User: The target is UPF0235 protein EPN93_19390, from unclassified Spirochaetota: MSYGIWMSAGYCMESKQISRIDIRVAPKSSQSKIVIEESARIKVFVNSPPADGKANAECIRLMARALDISKSRIEIEKGASARTKRIAITGLTTDEILKRLTHHVESSR

The starting binder is a nanobody: QVQLQESGGGLVQAGGSLRLSCAVSGISVSVLTPYWYRQAPGKQRELVAIILQLGDTLYADSAKGRFTISRDNTKNTVYLQMDNLKPEDTAVYYCNADTRSSEYWGQGTQVTVSS

Modelled complex:
Amino acid sequence: MSYGIWMSAGYCMESKQISRIDIRVAPKSSQSKIVIEESARIKVFVNSPPADGKANAECIRLMARALDISKSRIEIEKGASARTKRIAITGLTTDEILKRLTHHVESSR
Amino acid sequence: QVQLQESGGGLVQAGGSLRLSCAVSGISVSVLTPYWYRQAPGKQRELVAIILQLGDTLYADSAKGRFTISRDNTKNTVYLQMDNLKPEDTAVYYCNADTRSSEYWGQGTQVTVSS
Repeated sequence: MSYGIWMSAGYCMESKQISRIDIRVAPKSSQSKIVIEESARIKVFVNSPPADGKANAECIRLMARALDISKSRIEIEKGASARTKRIAITGLTTDEILKRLTHHVESSR
Repeated sequence: QVQLQESGGGLVQAGGSLRLSCAVSGISVSVLTPYWYRQAPGKQRELVAIILQLGDTLYADSAKGRFTISRDNTKNTVYLQMDNLKPEDTAVYYCNADTRSSEYWGQGTQVTVSS
């Protein structure tokens, strides 16, 4: 029985989870919040202007709070200067990300 | 014990309709956030629809315009109305519901759409 090999391979795959989601960022908003659109797409409103990385920093902070994870687990992988951004998140599956954001939105009503 | 039990699956011709039900026992559906997921053979499980506790509904792109999630708190049941079905909709459909601290899954119901 090869339990050791199977367990080692399964453990390595399960212990490192990087999920990628696309979000839309709306800068210079009167509110700093996360919204889930009818199509289950994620939109993030930030107070910060789009320049000098401020909107990106606020977006990461909002996402980290909503997901209850450290900011270091969130990286803007593509679109740092674009309104549509690809976000890499370590340690959560796409389903876990969606469900945490859903509960965050429900609790901020 | 909290249980989610799906029903209403089956074989239907393309263009047809089905209504899936998810009977919830052991907890009021009103304190949960319900989801429908589906999984076709050899594919990853995918979100289909969400109904928020206040009643707003959210749909994956593949479902929008054809599927409707709803719930009936008096019957403690969640529904998925599926219209204009396509062969690509063939999958096992799962009822899922959670709070921040608890998550529950049904065993699934097969939907097969023939061309």

Where does it sit?

Expert: It covers a target helix running through Asp95, Leu98, Lys99, His103 and Glu106, plus nearby Arg109 and a strand and loop around Ile36 and Glu38. Structures are computed, and each sequence change's effect is inferred from those predictions rather than measured. Numbering is sequential along each chain, not an antibody scheme.

User: The first mutant changes the binder's glutamine 53 to arginine, aspartate 98 to lysine and arginine 100 to lysine. Gln53 hydrogen-bonds to target Glu106, the other two to target His103. Is it a poorer binder?

Expert: Yes, it is predicted to be far poorer, with no reliable pose. Lys98 may repel target Lys99, but no replacement is isolated. The starting sequence remains the working design.

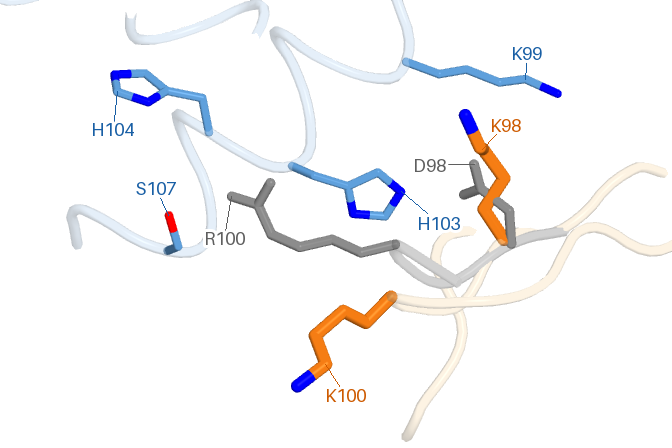
Binder Lys98 and Lys100 overlaid on the earlier pose near target Lys99 and His103, with old side chains gray, new ones orange and target residues blue. In every panel, a dashed line is a polar contact in that particular model; a bond that most other predictions lack is treated as absent in the text.

User: Take tyrosine 35 to glutamine and leucine 58 to lysine. Tyr35 rests against target Lys99, Leu58 against target Ile36 and Glu38. Is binding strengthened or weakened?

Expert: It is predicted to weaken greatly, and the placement becomes uncertain. Both replacements trade greasy packing surface for polar groups, a plausible cost.

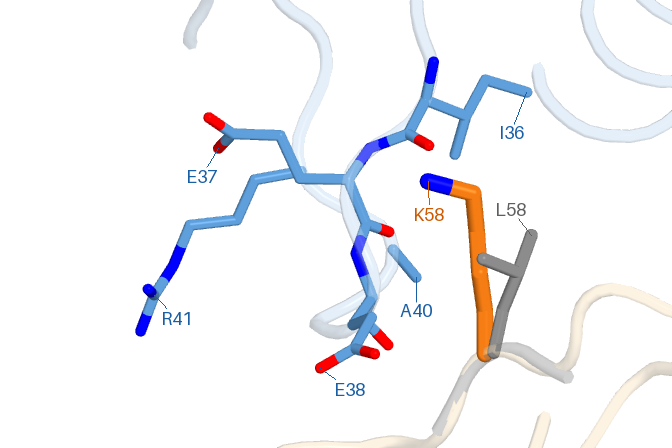
Binder leucine 58 to lysine, overlaid on the earlier pose near target Ile36 and Glu38.

User: Good or bad: tyrosine 35 to glutamate with glutamate 103 to arginine? Both original residues touch target Lys99, Glu103 through a salt bridge.

Expert: Very bad, by prediction, with no dependable complex. Glu35 could in principle pair with that lysine, but losing the ring and reversing the charge at binder position 103 may outweigh this.

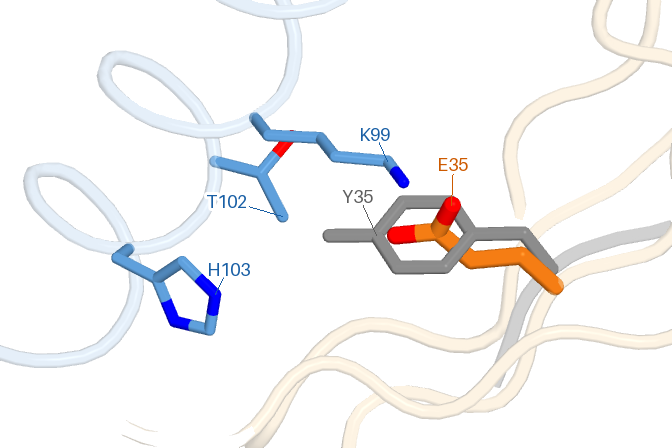
Binder tyrosine 35 to glutamate, overlaid on the earlier pose near target Lys99 and His103.

User: Would you expect leucine 54 to glutamine and arginine 100 to asparagine to help? Leu54 leans on target Arg109, while Arg100 hydrogen-bonds to target His103 and Ser107.

Expert: No, they should badly hinder engagement, leaving no credible pose. Asparagine may be too short to keep arginine's bonds.

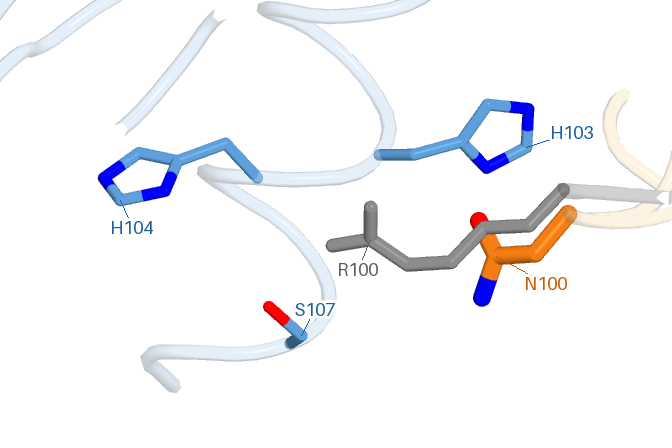
Binder arginine 100 to asparagine, overlaid on the earlier pose near target His103 and Ser107.

User: What is the net effect of leucine 54 to isoleucine and arginine 100 to glutamine, giving up those same original contacts?

Expert: A large predicted loss, again without a settled pose. Every mutant lacking Arg100 so far suffers, suggesting it matters in this arrangement, though it never changes alone.

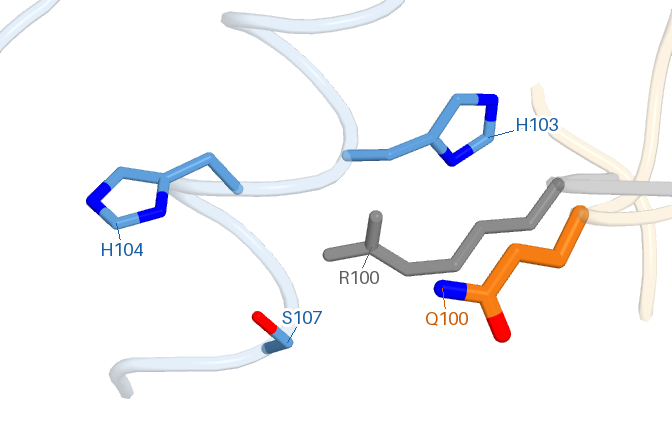
Binder arginine 100 to glutamine, overlaid on the earlier pose near target His103 and Ser107.

User: Consider leucine 54 to phenylalanine, tyrosine 59 to alanine and asparagine 96 to aspartate. These touch target Arg109, Glu38 and Lys99, respectively. Is this a poorer binder?

Expert: Yes, far poorer in the model, which cannot place it with confidence. The contacts don't explain why: Tyr59 bonds through its backbone, which alanine retains, and aspartate could suit a lysine.

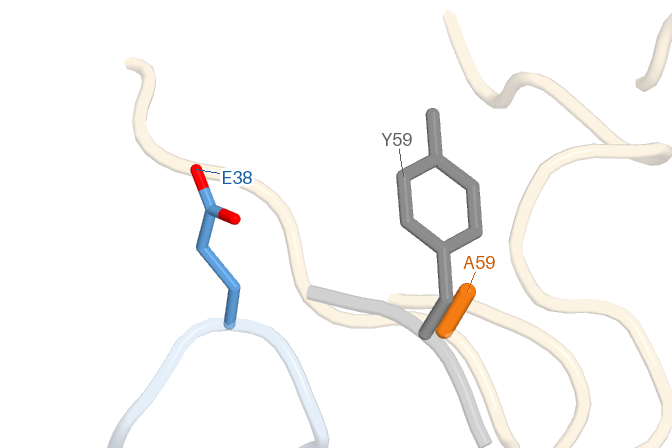
Binder tyrosine 59 to alanine, overlaid on the earlier pose near target Glu38.

User: Do glutamine 53 to arginine and leucine 54 to glutamate strengthen or weaken binding? These CDR2 residues lie against target Glu106 and Arg109, respectively.

Expert: They are predicted to strengthen it, and both enter the working design. Arg53 keeps the backbone hydrogen bond and packing with Glu106 and adds a salt bridge, while Glu54 still rests on Arg109. Matching charges probably helps, though the credit cannot be divided. The first mutant's loss now seems more likely to come from its lysines.

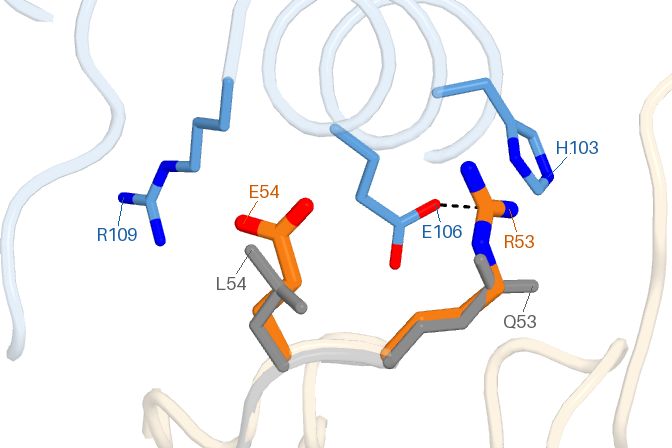
Binder glutamine 53 to arginine and leucine 54 to glutamate, with target Glu106 and Arg109.

User: Good or bad: threonine 33 to alanine with isoleucine 50 to valine? Thr33 hydrogen-bonds to target Glu106, and Ile50 packs against target Leu98.

Expert: Very bad for predicted binding, with no trustworthy pose. Removing a hydroxyl and trimming a hydrophobic contact probably loosens the fit against the helix.

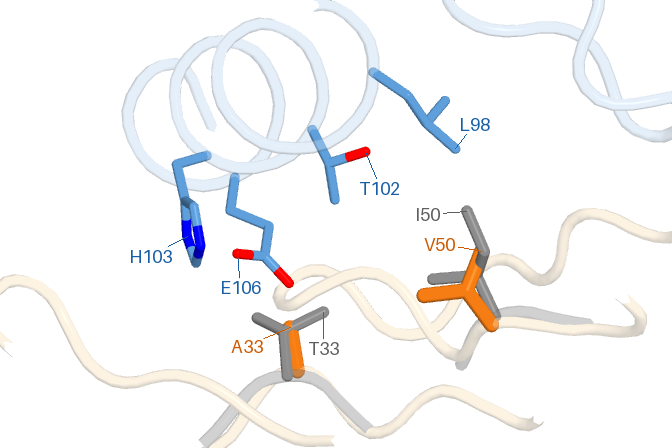
Binder threonine 33 to alanine and isoleucine 50 to valine, overlaid on the earlier pose near target Leu98 and Glu106.

User: Would you expect threonine 33 to histidine and aspartate 98 to proline to help? The originals hydrogen-bond to target Glu106 and His103, respectively.

Expert: No, they should hinder engagement severely, and no clear placement emerges. Histidine may be too bulky here, while proline loses the bonding carboxylate and could distort CDR3.

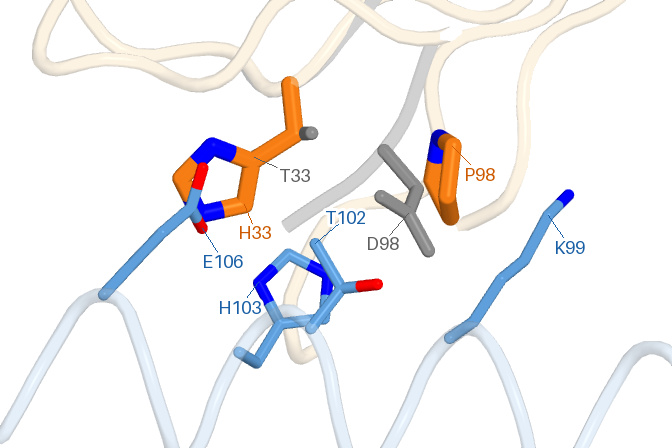
Binder threonine 33 to histidine and aspartate 98 to proline, overlaid on the earlier pose near target His103 and Glu106.

User: What is the net effect of tyrosine 35 to arginine, glutamate 54 to tyrosine and arginine 100 to asparagine? Their present target partners are Lys99, Arg109 and His103 with Ser107, respectively.

Expert: A heavy predicted loss, with the pose unresolved. Arg35 would face a like charge in target Lys99, and Asn100 already appears in another weak mutant, so Tyr54 cannot be judged.

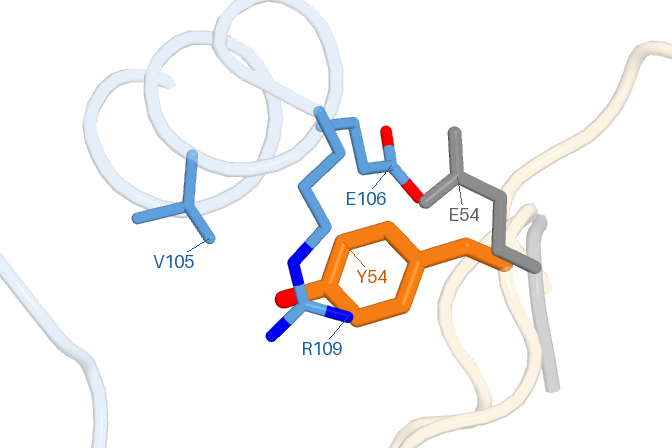
Binder glutamate 54 to tyrosine, overlaid on the earlier pose near target Glu106 and Arg109.

User: Now leucine 52 to isoleucine, arginine 53 to glycine and leucine 58 to isoleucine. The first two touch target Glu106, the third target Ile36 and Glu38. Is this a poorer binder?

Expert: Yes, much poorer by prediction, without a convincing complex. Glycine cannot make the salt bridge, and isoleucine, branching closer to the backbone, may not fit where leucine does.

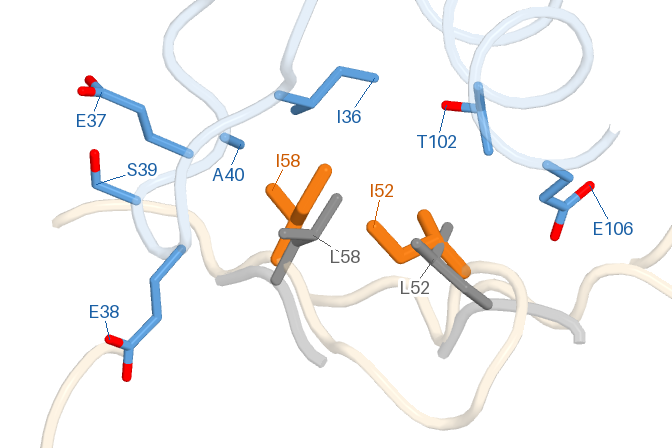
Binder leucines 52 and 58 to isoleucine, overlaid on the earlier pose near target Ile36, Glu38 and Glu106.

User: Take aspartate 56 to glycine, threonine 57 to valine and aspartate 98 to glutamate. Asp56 forms a salt bridge with target Arg109, Thr57 grazes target Glu38, and Asp98 bonds to target His103. Is binding strengthened or weakened?

Expert: It is predicted to strengthen greatly, and all three join the working design. The pose shifts. Gly56 gives up the salt bridge and only brushes the target, Val57 makes a backbone-to-backbone hydrogen bond with target Glu37 and packs against target Ala40, and Glu98 keeps the His103 bond.

Elsewhere, binder Tyr35 gains a hydrogen bond to His103 and binder Leu47 engages target Asp95, while binder Tyr37 loses its packing and Leu58 leaves Glu38. Glycine may let CDR2 settle against the target strand, but no replacement is tested alone.

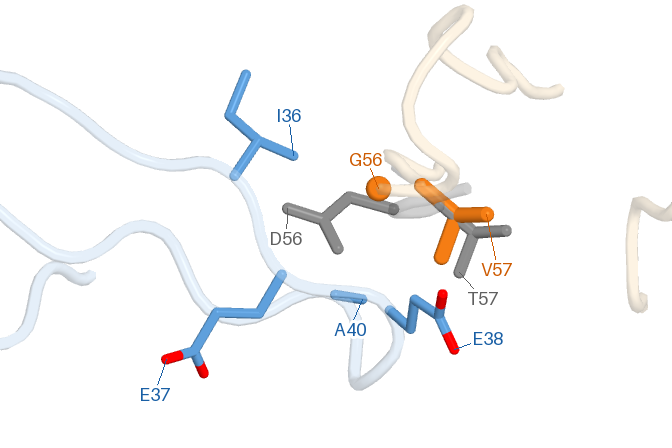
Binder threonine 57 to valine and aspartate 56 to glycine near target Glu37 and Ala40, with the old binder overlaid on the new pose.

User: Good or bad: threonine 33 to aspartate, glycine 56 to glutamate and tyrosine 59 to phenylalanine? Thr33 bonds to target Glu106, Gly56 skims target Ile36, Glu37 and Glu38, and Tyr59 now rests on target Ala40.

Expert: Very bad, as modelled, with no firm pose. Both new carboxylates would sit near target glutamates, making repulsion a likely cause.

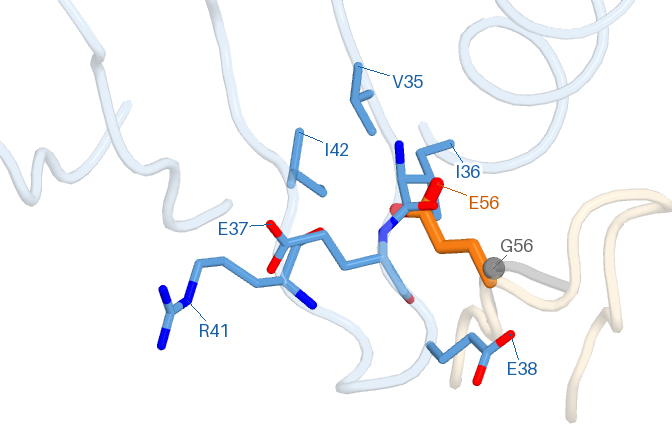
Binder glycine 56 to glutamate, overlaid on the earlier pose near target Glu37 and Glu38.

User: Would you expect leucine 58 to glutamate and glutamate 98 to isoleucine to help? Leu58 now nestles among target Ile36, Ile42 and Leu98, and Glu98 bonds to target His103.

Expert: No, they should greatly hinder engagement, and the placement becomes unreliable. The pair probably buries a charge in a hydrophobic patch while removing a hydrogen bond.

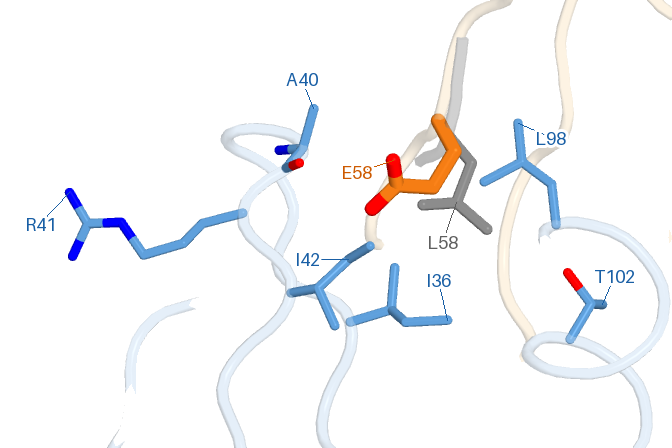
Binder leucine 58 to glutamate, overlaid on the earlier pose near target Ile36, Ile42 and Leu98.

User: What is the net effect of glycine 56 to asparagine and arginine 100 to lysine? Gly56 lightly touches target Ile36 through Glu38, and Arg100 now has no consistent target contact.

Expert: A net loss in predicted binding. Asn56 hydrogen-bonds to the Ile36 backbone and packs against Ile36 and Glu38, binder Glu98 gains a salt bridge with target Lys99, and Lys100 finds no steady partner. However, Val57 loses its Glu37 and Ala40 contacts, and Tyr35 its His103 bond. A side chain at 56 may disrupt the neighboring backbone pairing, costing more than it adds.

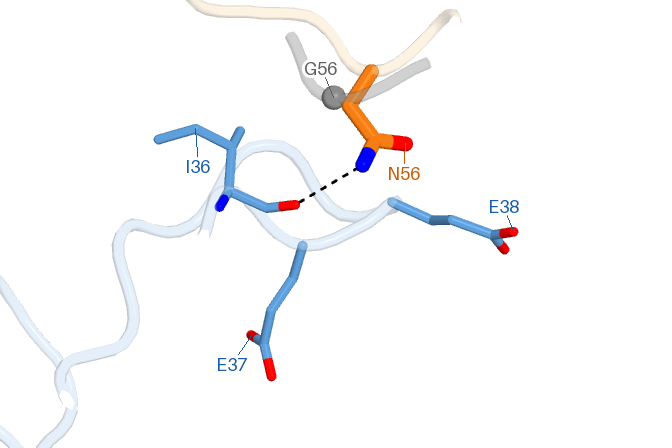
Binder glycine 56 to asparagine, with target Ile36, Glu37 and Glu38.

User: Consider isoleucine 50 to lysine and glycine 56 to isoleucine. Ile50 sits against target Leu98 and Thr102, and Gly56 skims the strand around target Ile36. Is this a poorer binder?

Expert: Yes, it is predicted to be far poorer, with no reliable pose. Lysine likely brings charge into a greasy contact, and isoleucine may crowd the strand.

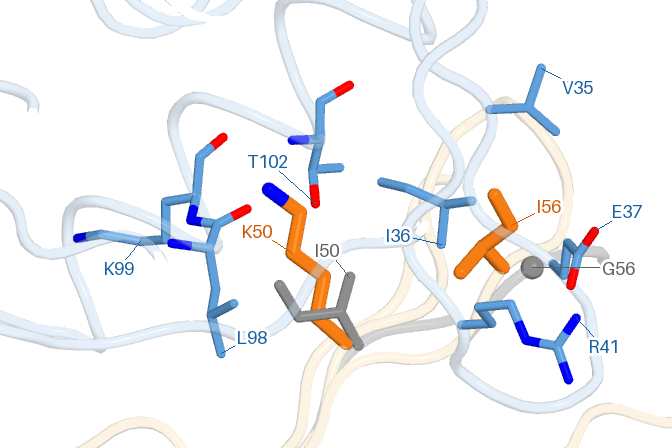
Binder isoleucine 50 to lysine and glycine 56 to isoleucine, overlaid on the earlier pose near target Ile36, Leu98 and Thr102.

User: Which design comes out best?

Expert: The working design carrying Arg53, Glu54, Gly56, Val57 and Glu98 has a confidently modelled interface and far better predicted binding than the start: QVQLQESGGGLVQAGGSLRLSCAVSGISVSVLTPYWYRQAPGKQRELVAIILREGGVLYADSAKGRFTISRDNTKNTVYLQMDNLKPEDTAVYYCNAETRSSEYWGQGTQVTVSS

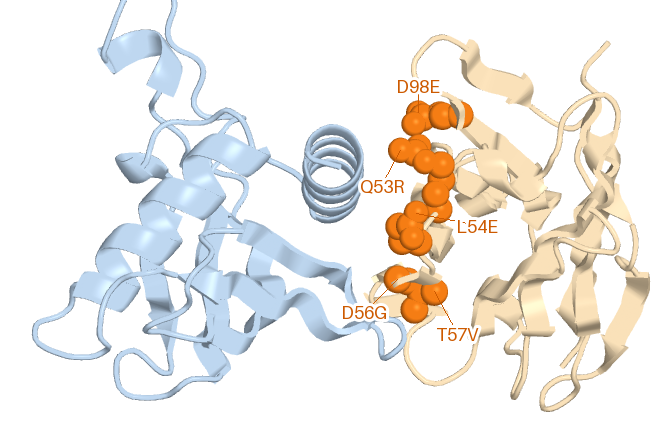
The whole final complex, with the target pale blue, the binder pale orange and side chains differing from the start as orange spheres.

User: What does this target want from a binder?

Expert: The predictions favor hydrophobic side chains at binder Leu47, Ile50, Leu52 and Leu58, together covering target Ile36, Ile42, Leu98, Thr102 and Val105. Around them, they favor polar partners: binder Thr33 and Arg53 for target Glu106, and binder Tyr35 and Glu98 for target His103. At the strand, they favor glycine at binder position 56, with Val57 pairing its backbone with target Glu37 and joining Tyr59 against target Ala40.

They disfavor charges at binder positions 50 and 58, side chains at 56, acids facing the target's glutamates, and replacing Thr33 or Tyr35. Since every mutant combines replacements, these preferences for individual positions remain inferences.